The target was ribosome hibernation-promoting factor (HPF/YfiA family) from Betaproteobacteria: MMQLDIQTNGFSITEGIRHYTTQRMQFALDRNDGQIIHARVSLADINGPRGGIDKRCQINLALVGQNNIVIEDTEADLYVAIDRASGRCERTLVRRLERLRQHSHDSATIKLADEE

The starting antibody Fv, numbered sequentially along each chain, was: VH: DVQLQESGPSLVKPSQTLSLTCSVTGDSVTRGFWSWIRKFPGNRLEYMGYVYYTGTAFYNPSLKSRISITRDTSKNQYYLDLNSVTTEDTATYYCANGPLRYWGQGTLVTVSA VL: DIVLTQSPATLSVTPGNSVSLSCRASQSIGIGLHWYQQKSHESPRLLIKYASTRLSGIPSRFRGRGRGTRFRLSINSVETEDFGMYFCQQGREWHYTFGGGTKLEIK

Predicted starting complex, target first:
């Protein structure tokens, strides 16, 4: 069962951020969650009240039988950081699973014979 | 693929509680979040609320005192209860997953004396 | 409440021509805008998520653009199966809201 964990550093999470992050990640990982052990989203305010390009979103996906996917994006706006990190995470996941399917397809003849 | 199916009464009297069930196949109600939306006559859509994977529910403020969204993980179902209905609650009711990617077929509920 | 205003309310088009549908938000919602199609007697169908990302299986003639408060859905070379209602929905801030819809109909 895929588990989504949202952590914050340097600020308190609002219900708005929790709702948005959850929806964004459910869309990004939906249809592929059978390959995901868990997902962690870490949100940080690097510079605090000084502002600037200082809101970071890091996504760590633990995958079945593969190295983790780690995506990080830092922006002036936390929602922009979440949007860009989630989008890159989705594209990276899709690409990695497509490569896995190609390798698994090549091995499927041996595997199907063992199961038959 | 994910499939959702609404069930419940098509006619409810004013002041009663409207109770609907959404049956989910192809996914688990213990993951993500699960929504209720309604469409009034005249094509106006309203997002009523959703239940989170933790079991916490969030409601449209216009419905807050009357609405309850709950789930039964053993049956893989989630529910809408809307108390004290009036004729203004007449609508087609939809269940959908949180991102609103998968929708049920919809069920028309008429509130009439 | 974040109010979404869709225009026009009705858009009449001959198949093969292109159209653009507008959705305006009462405050900035970033890219948290989604587009749905609903044909008669069917449930809504999600076309575009997060302003511009087409879902798998949605024809490339559908394109979404915009950020902030102004968003558009374009349909290049409208086909007969495209007629129906189109709704925008904001998913930036709870509670989520829908636009009033645009009816796309045959001219």

Every structure and binding outcome described here was computationally predicted rather than measured.

Trial 1 made the light-chain mutation I31W, which was predicted to weaken affinity for the target greatly. In CDR-L1, I31 had rested against D83 on a target helix. With tryptophan there, the complex could not be modeled with confidence, so no new contacts could be read. The rigid indole ring may have needed more room than the site offered. The starting antibody remained the working design.

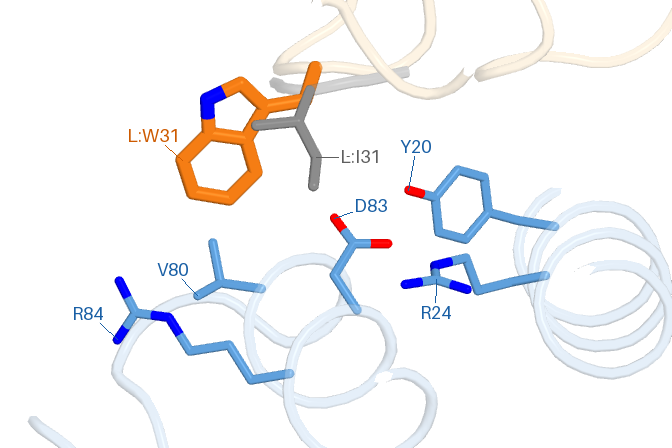
Light-chain I31W with target Y20, R24, D83 and R84, showing the old side chain in gray, the new one in orange and target residues in blue. These views use one predicted model apiece and draw its polar contacts as dashes; only those that persist from model to model count as bonds in the text.

In trial 2, assuming the binder acquired light-chain Y50G, the complex was expected to be far less stable. This CDR-L2 tyrosine had lain against the target's Y20, R24 and F27 and hydrogen-bonded to the backbone of R24. The glycine variant gave no reliable binding arrangement. Glycine has no side chain, so the likely cost was a ring that had covered successive turns of a helix. Y50 was retained.

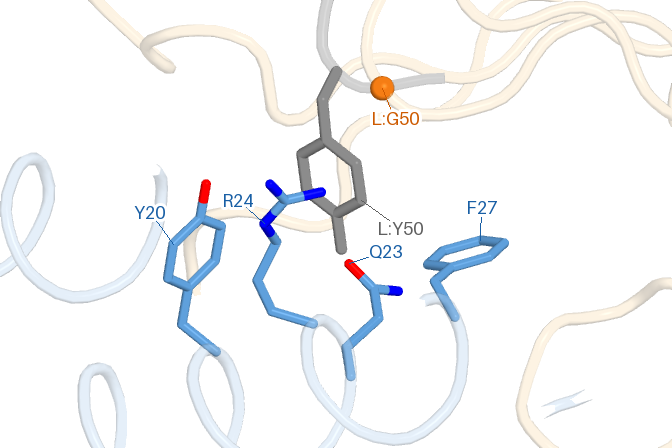
Light-chain Y50G with target Y20, Q23, R24 and F27.

For trial 3, the light-chain I31F variant was built from the working design, and it was predicted to be much the weaker binder. Phenylalanine only grazed the target's D83, where isoleucine had sat snugly. Contact with the target's F27 also passed from light-chain L46 to T53, hinting that the antibody had shifted. Together with the tryptophan result, this suggested that the site suited a compact, branched side chain better than an aromatic ring, and I31 stayed.

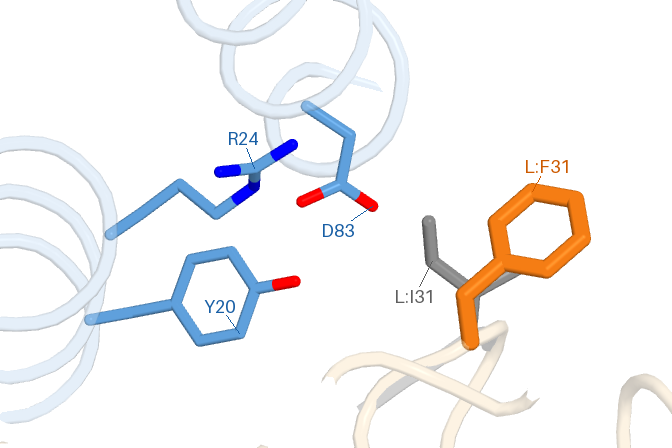
Light-chain I31F with target Y20, R24 and D83.

When light-chain S56N was modeled in trial 4, the stability of the complex was essentially unaffected. Serine and asparagine alike only brushed the target's R31 from CDR-L2. Exchanging small polar residues at the rim, where both could probably stay hydrated, seemed to matter little. The mutation was not adopted.

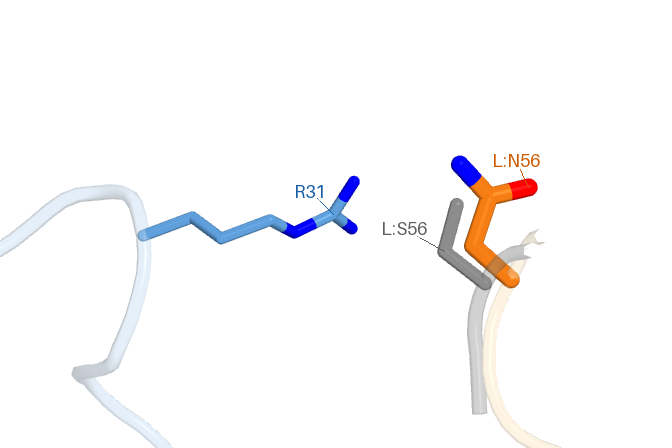
Light-chain S56N with target R31.

Trial 5 combined heavy-chain F58L with light-chain R92A, a pair predicted to disfavor complex formation strongly. F58 in CDR-H2 had contacted the target's H19, while R92 in CDR-L3 had lain against the target's Y20 and Y79. The variant could not be placed confidently on the target. Leucine gave up a flat ring, and alanine gave up a long, charged side chain of a kind that pairs well with aromatic faces. Either loss could have been responsible, and both mutations were dropped.

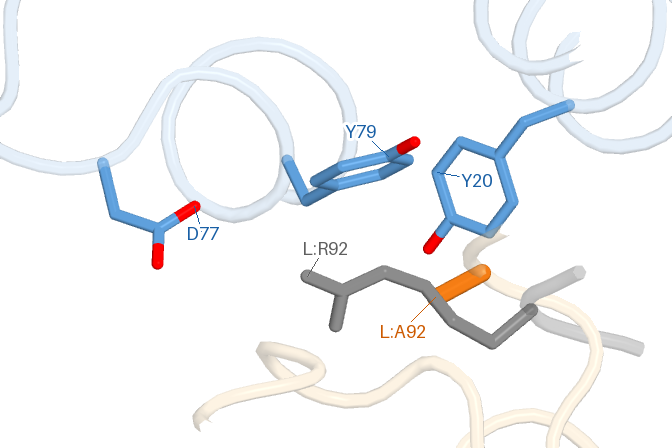
Light-chain R92A with target Y20, D77 and Y79.

Trial 6 evaluated heavy-chain Y52F with light-chain W94Q, and the result was predicted to bind more tightly than the working design. In CDR-H2, Y52 had contacted the target's T22, whereas F52 reached R18 and H19 as well. In CDR-L3, W94 had pressed on the target's H19, while Q94 only skimmed E15, G16 and H19.

Elsewhere, heavy-chain Y102 gained a hydrogen bond to the target's D30, and light-chain Y50 gained one to Q23. Heavy-chain F33 lost packing against T22 and Q26, and heavy-chain Y53 lost its bond to the L4 backbone. Shedding a hydroxyl and a bulky ring may have let the antibody settle differently along the helix, though neither mutation could be credited alone. Both entered the working design.

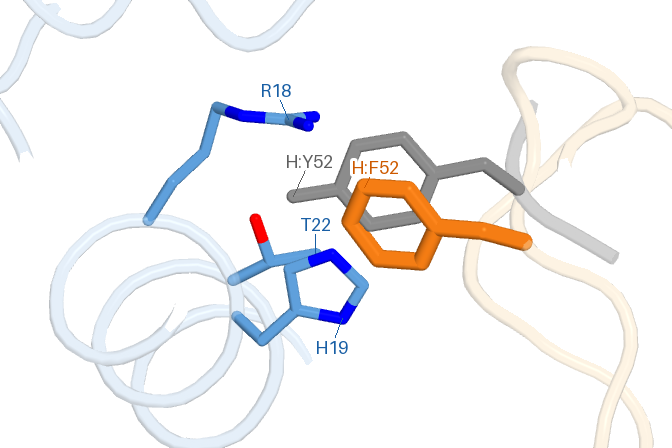
Heavy-chain Y52F with target R18, H19 and T22.

Trial 7 introduced heavy-chain R31Y, which left predicted affinity about as it was. In the working design, this CDR-H1 arginine lay against the target's M1, and tyrosine contacted M2 and Q26 instead. Heavy-chain D27 came near the similarly charged target D30, while light-chain R67 moved away from the similarly charged target R84. These exchanges may have roughly balanced, and the arginine was kept.

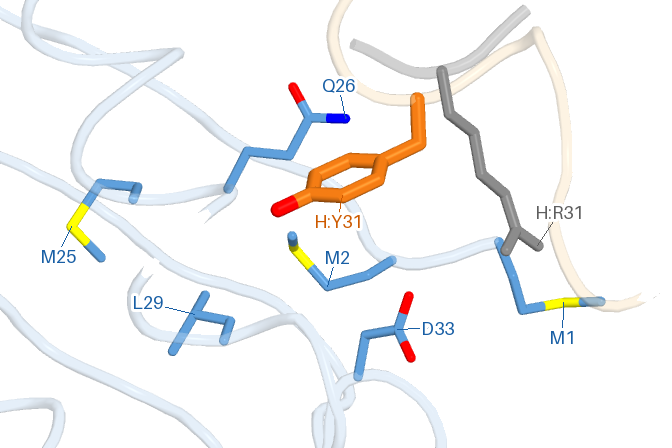
Heavy-chain R31Y with target M1, M2, Q26 and D33.

With heavy-chain R31V in trial 8, the complex was expected to be about as stable as before. Valine touched the target's M1 just as arginine had. Since charged, aromatic and small aliphatic residues had fared alike, this position beside the target's N-terminus apparently contributed little. The working design did not change.

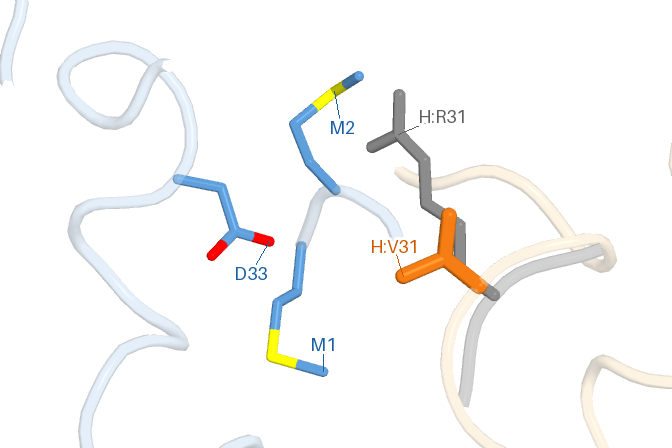
Heavy-chain R31V with target M1, M2 and D33.

The light-chain G91A variant of trial 9 was predicted to be a stronger binder than the working design. Both glycine and alanine hydrogen-bonded to the target's Q23 through the CDR-L3 backbone. The differences lay elsewhere: light-chain Y50 now packed against Q23, light-chain Q94 settled onto H19, and light-chain R67 left the vicinity of the target's R84. Alanine restricts backbone motion, so it may have steadied the loop in a shape suited to the helix. The mutation was carried forward.

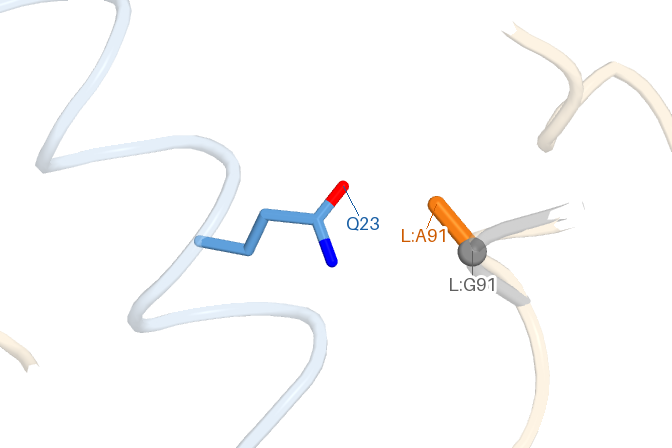
Light-chain G91A with target Q23.

When heavy-chain T56S was modeled in trial 10, the complex was stabilized. Neither residue made a lasting contact with the target from this CDR-H2 position, so the cause was not evident locally. Within the heavy chain, F33 gained contact with the target's H19, P99 with Q23 and R101 with F27. Meanwhile, heavy-chain Y50 lost its hydrogen bond to H19, Y53 left T22 and F58 left H19. Removing a methyl group may have shifted the fit indirectly, and S56 joined the working design.

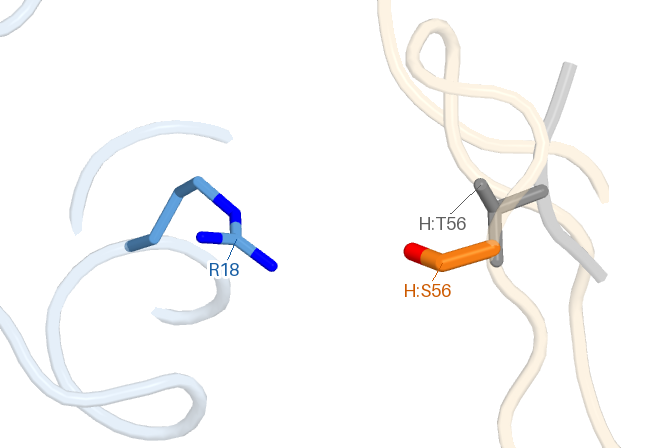
Heavy-chain T56S with target R18.

Trial 11 paired the heavy-chain mutations Y50F and P99R, which were predicted to disfavor complex formation heavily. Y50 in CDR-H2 had rested on the target's H19, and P99 in CDR-H3 had nestled against Q23, Q26 and F27. No dependable model of the complex emerged. Replacing a compact, rigid proline with a long cation could have crowded the center of the interface, but the lost tyrosine hydroxyl could not be ruled out. Neither mutation was kept.

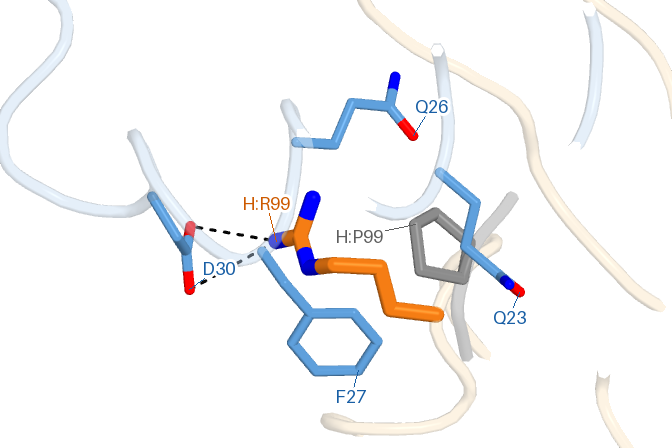
Heavy-chain P99R with target Q23, Q26, F27 and D30.

Trial 12 evaluated light-chain K49Y, and the variant was predicted to bind about as tightly as the working design. The framework lysine had packed against the target's F27 and formed a salt bridge with E90. Tyrosine preserved the F27 contact and both touched and hydrogen-bonded to E90, while light-chain Y96 gained a hydrogen bond to H19. Each side chain offered a nonpolar surface ending in a donor, which may explain their equivalence. K49 remained.

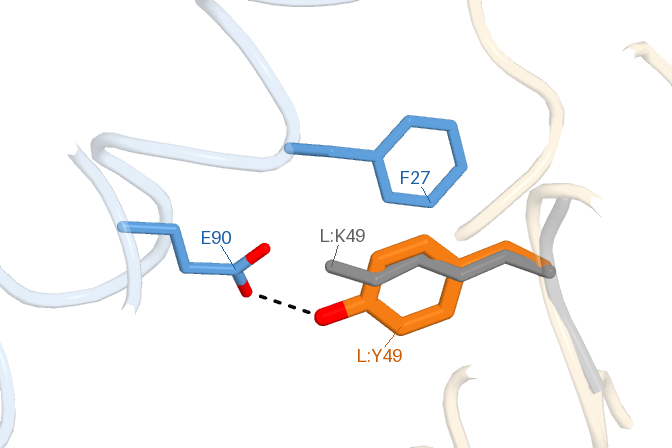
Light-chain K49Y with target F27 and E90.

In trial 13, heavy-chain R31W together with heavy-chain P99L was predicted to weaken affinity. Arginine had by then only grazed the target's M1 and M2, whereas tryptophan lay against M2, L4 and Q26 and hydrogen-bonded to D33. Leucine retained proline's contacts with Q23, Q26 and F27, and heavy-chain Y50 and light-chain Y96 gained hydrogen bonds to H19.

However, heavy-chain F33 lost its backbone bond to Q26, F52 left H19 and R101 left F27. The gains apparently did not repay this disturbance along the central helix, although the cost could not be assigned to either mutation. Both were set aside.

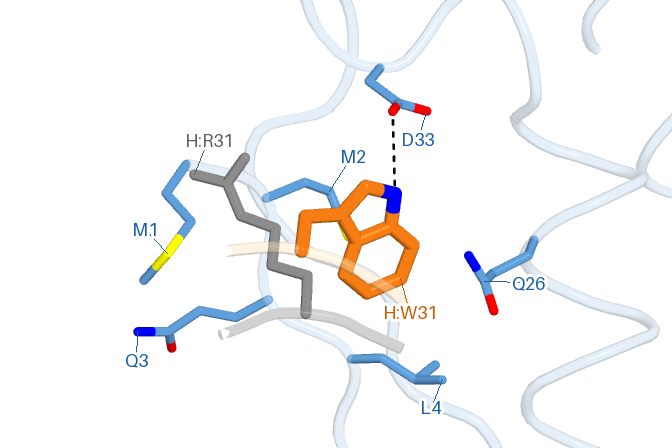
Heavy-chain R31W with target M1, M2, L4, Q26 and D33.

Given heavy-chain Y102R in trial 14, the complex was expected to remain about equally stable. The CDR-H3 tyrosine had packed against the target's D30 and hydrogen-bonded to it, and arginine formed a salt bridge instead. That charge pair may have added little because heavy-chain R101 already engaged the same aspartate. Y102 stayed in place.

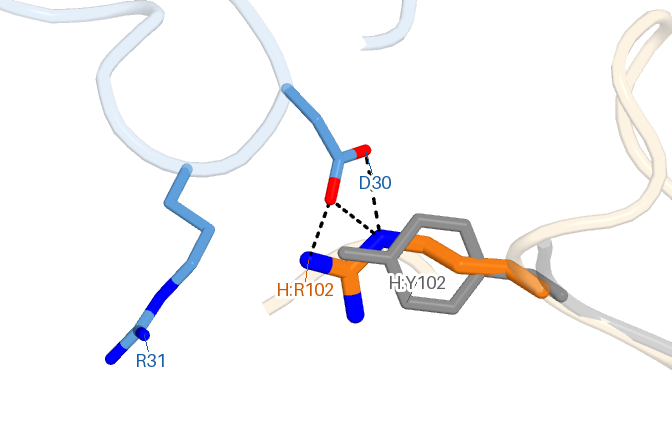
Heavy-chain Y102R with target D30 and R31.

For trial 15, heavy-chain R101S was built on the working design and predicted to be a far weaker binder. This CDR-H3 arginine had both lain against the target's F27 and formed a salt bridge with D30, while serine managed only a hydrogen bond to D30. Heavy-chain F33 also lost its backbone bond to Q26, and P99 lost contact with Q23. Light-chain K49 gained a bond to the F27 backbone, and heavy-chain D27 moved away from the similarly charged target D33, but neither compensated. Arginine's reach and charge probably both mattered, and it was retained.

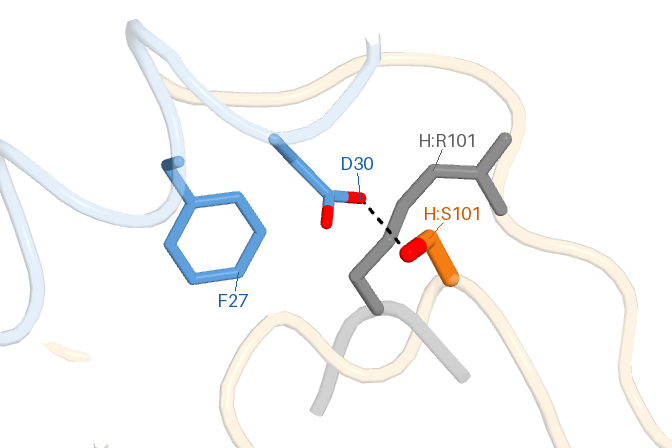
Heavy-chain R101S with target F27 and D30.

The best design overall carried heavy-chain Y52F and T56S with light-chain G91A and W94Q. It had a confidently modeled interface and was predicted to bind far better than the starting antibody: VH: DVQLQESGPSLVKPSQTLSLTCSVTGDSVTRGFWSWIRKFPGNRLEYMGYVFYTGSAFYNPSLKSRISITRDTSKNQYYLDLNSVTTEDTATYYCANGPLRYWGQGTLVTVSA VL: DIVLTQSPATLSVTPGNSVSLSCRASQSIGIGLHWYQQKSHESPRLLIKYASTRLSGIPSRFRGRGRGTRFRLSINSVETEDFGMYFCQQAREQHYTFGGGTKLEIK

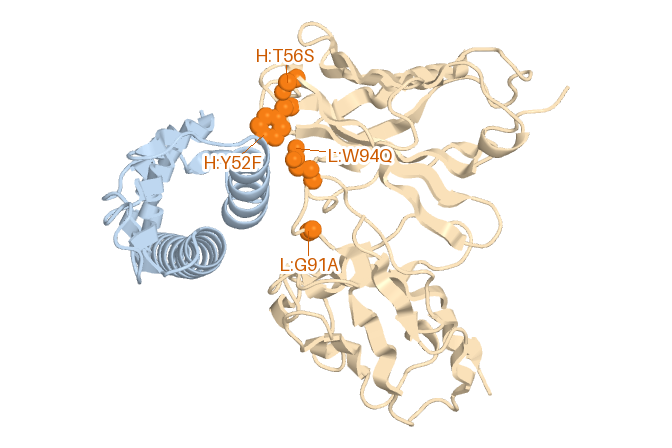
The whole final complex, with the target in pale blue, the binder in pale orange and side chains that differ from the start as orange spheres.

Overall, the predictions favored a close fit to the target's helical face from H19 to F27, anchored at the adjacent D30. Aromatic rings covered that face: heavy-chain F33, Y50 and F52 around H19 and T22, and light-chain Y50 across Y20, R24 and F27. Compact heavy-chain P99 sat against Q23, Q26 and F27, and light-chain A91 supplied a backbone bond to Q23. Heavy-chain R101 provided the long, positive side chain that spanned F27 and D30, and light-chain R92 lay against Y79. Smaller residues were favored at heavy-chain 56 and, in combination with F52, at light-chain 94.

Light-chain 49 and heavy-chain 102 accepted either tyrosine or a basic residue facing the target's acidic side chains. Heavy-chain 31 and light-chain 56 tolerated the single mutations tried without benefit. The predictions argued against large aromatics at light-chain 31 and against stripping down light-chain Y50 or heavy-chain R101. Less certainly, since these mutations came only in pairs, they also discouraged replacing heavy-chain P99 or trimming light-chain R92.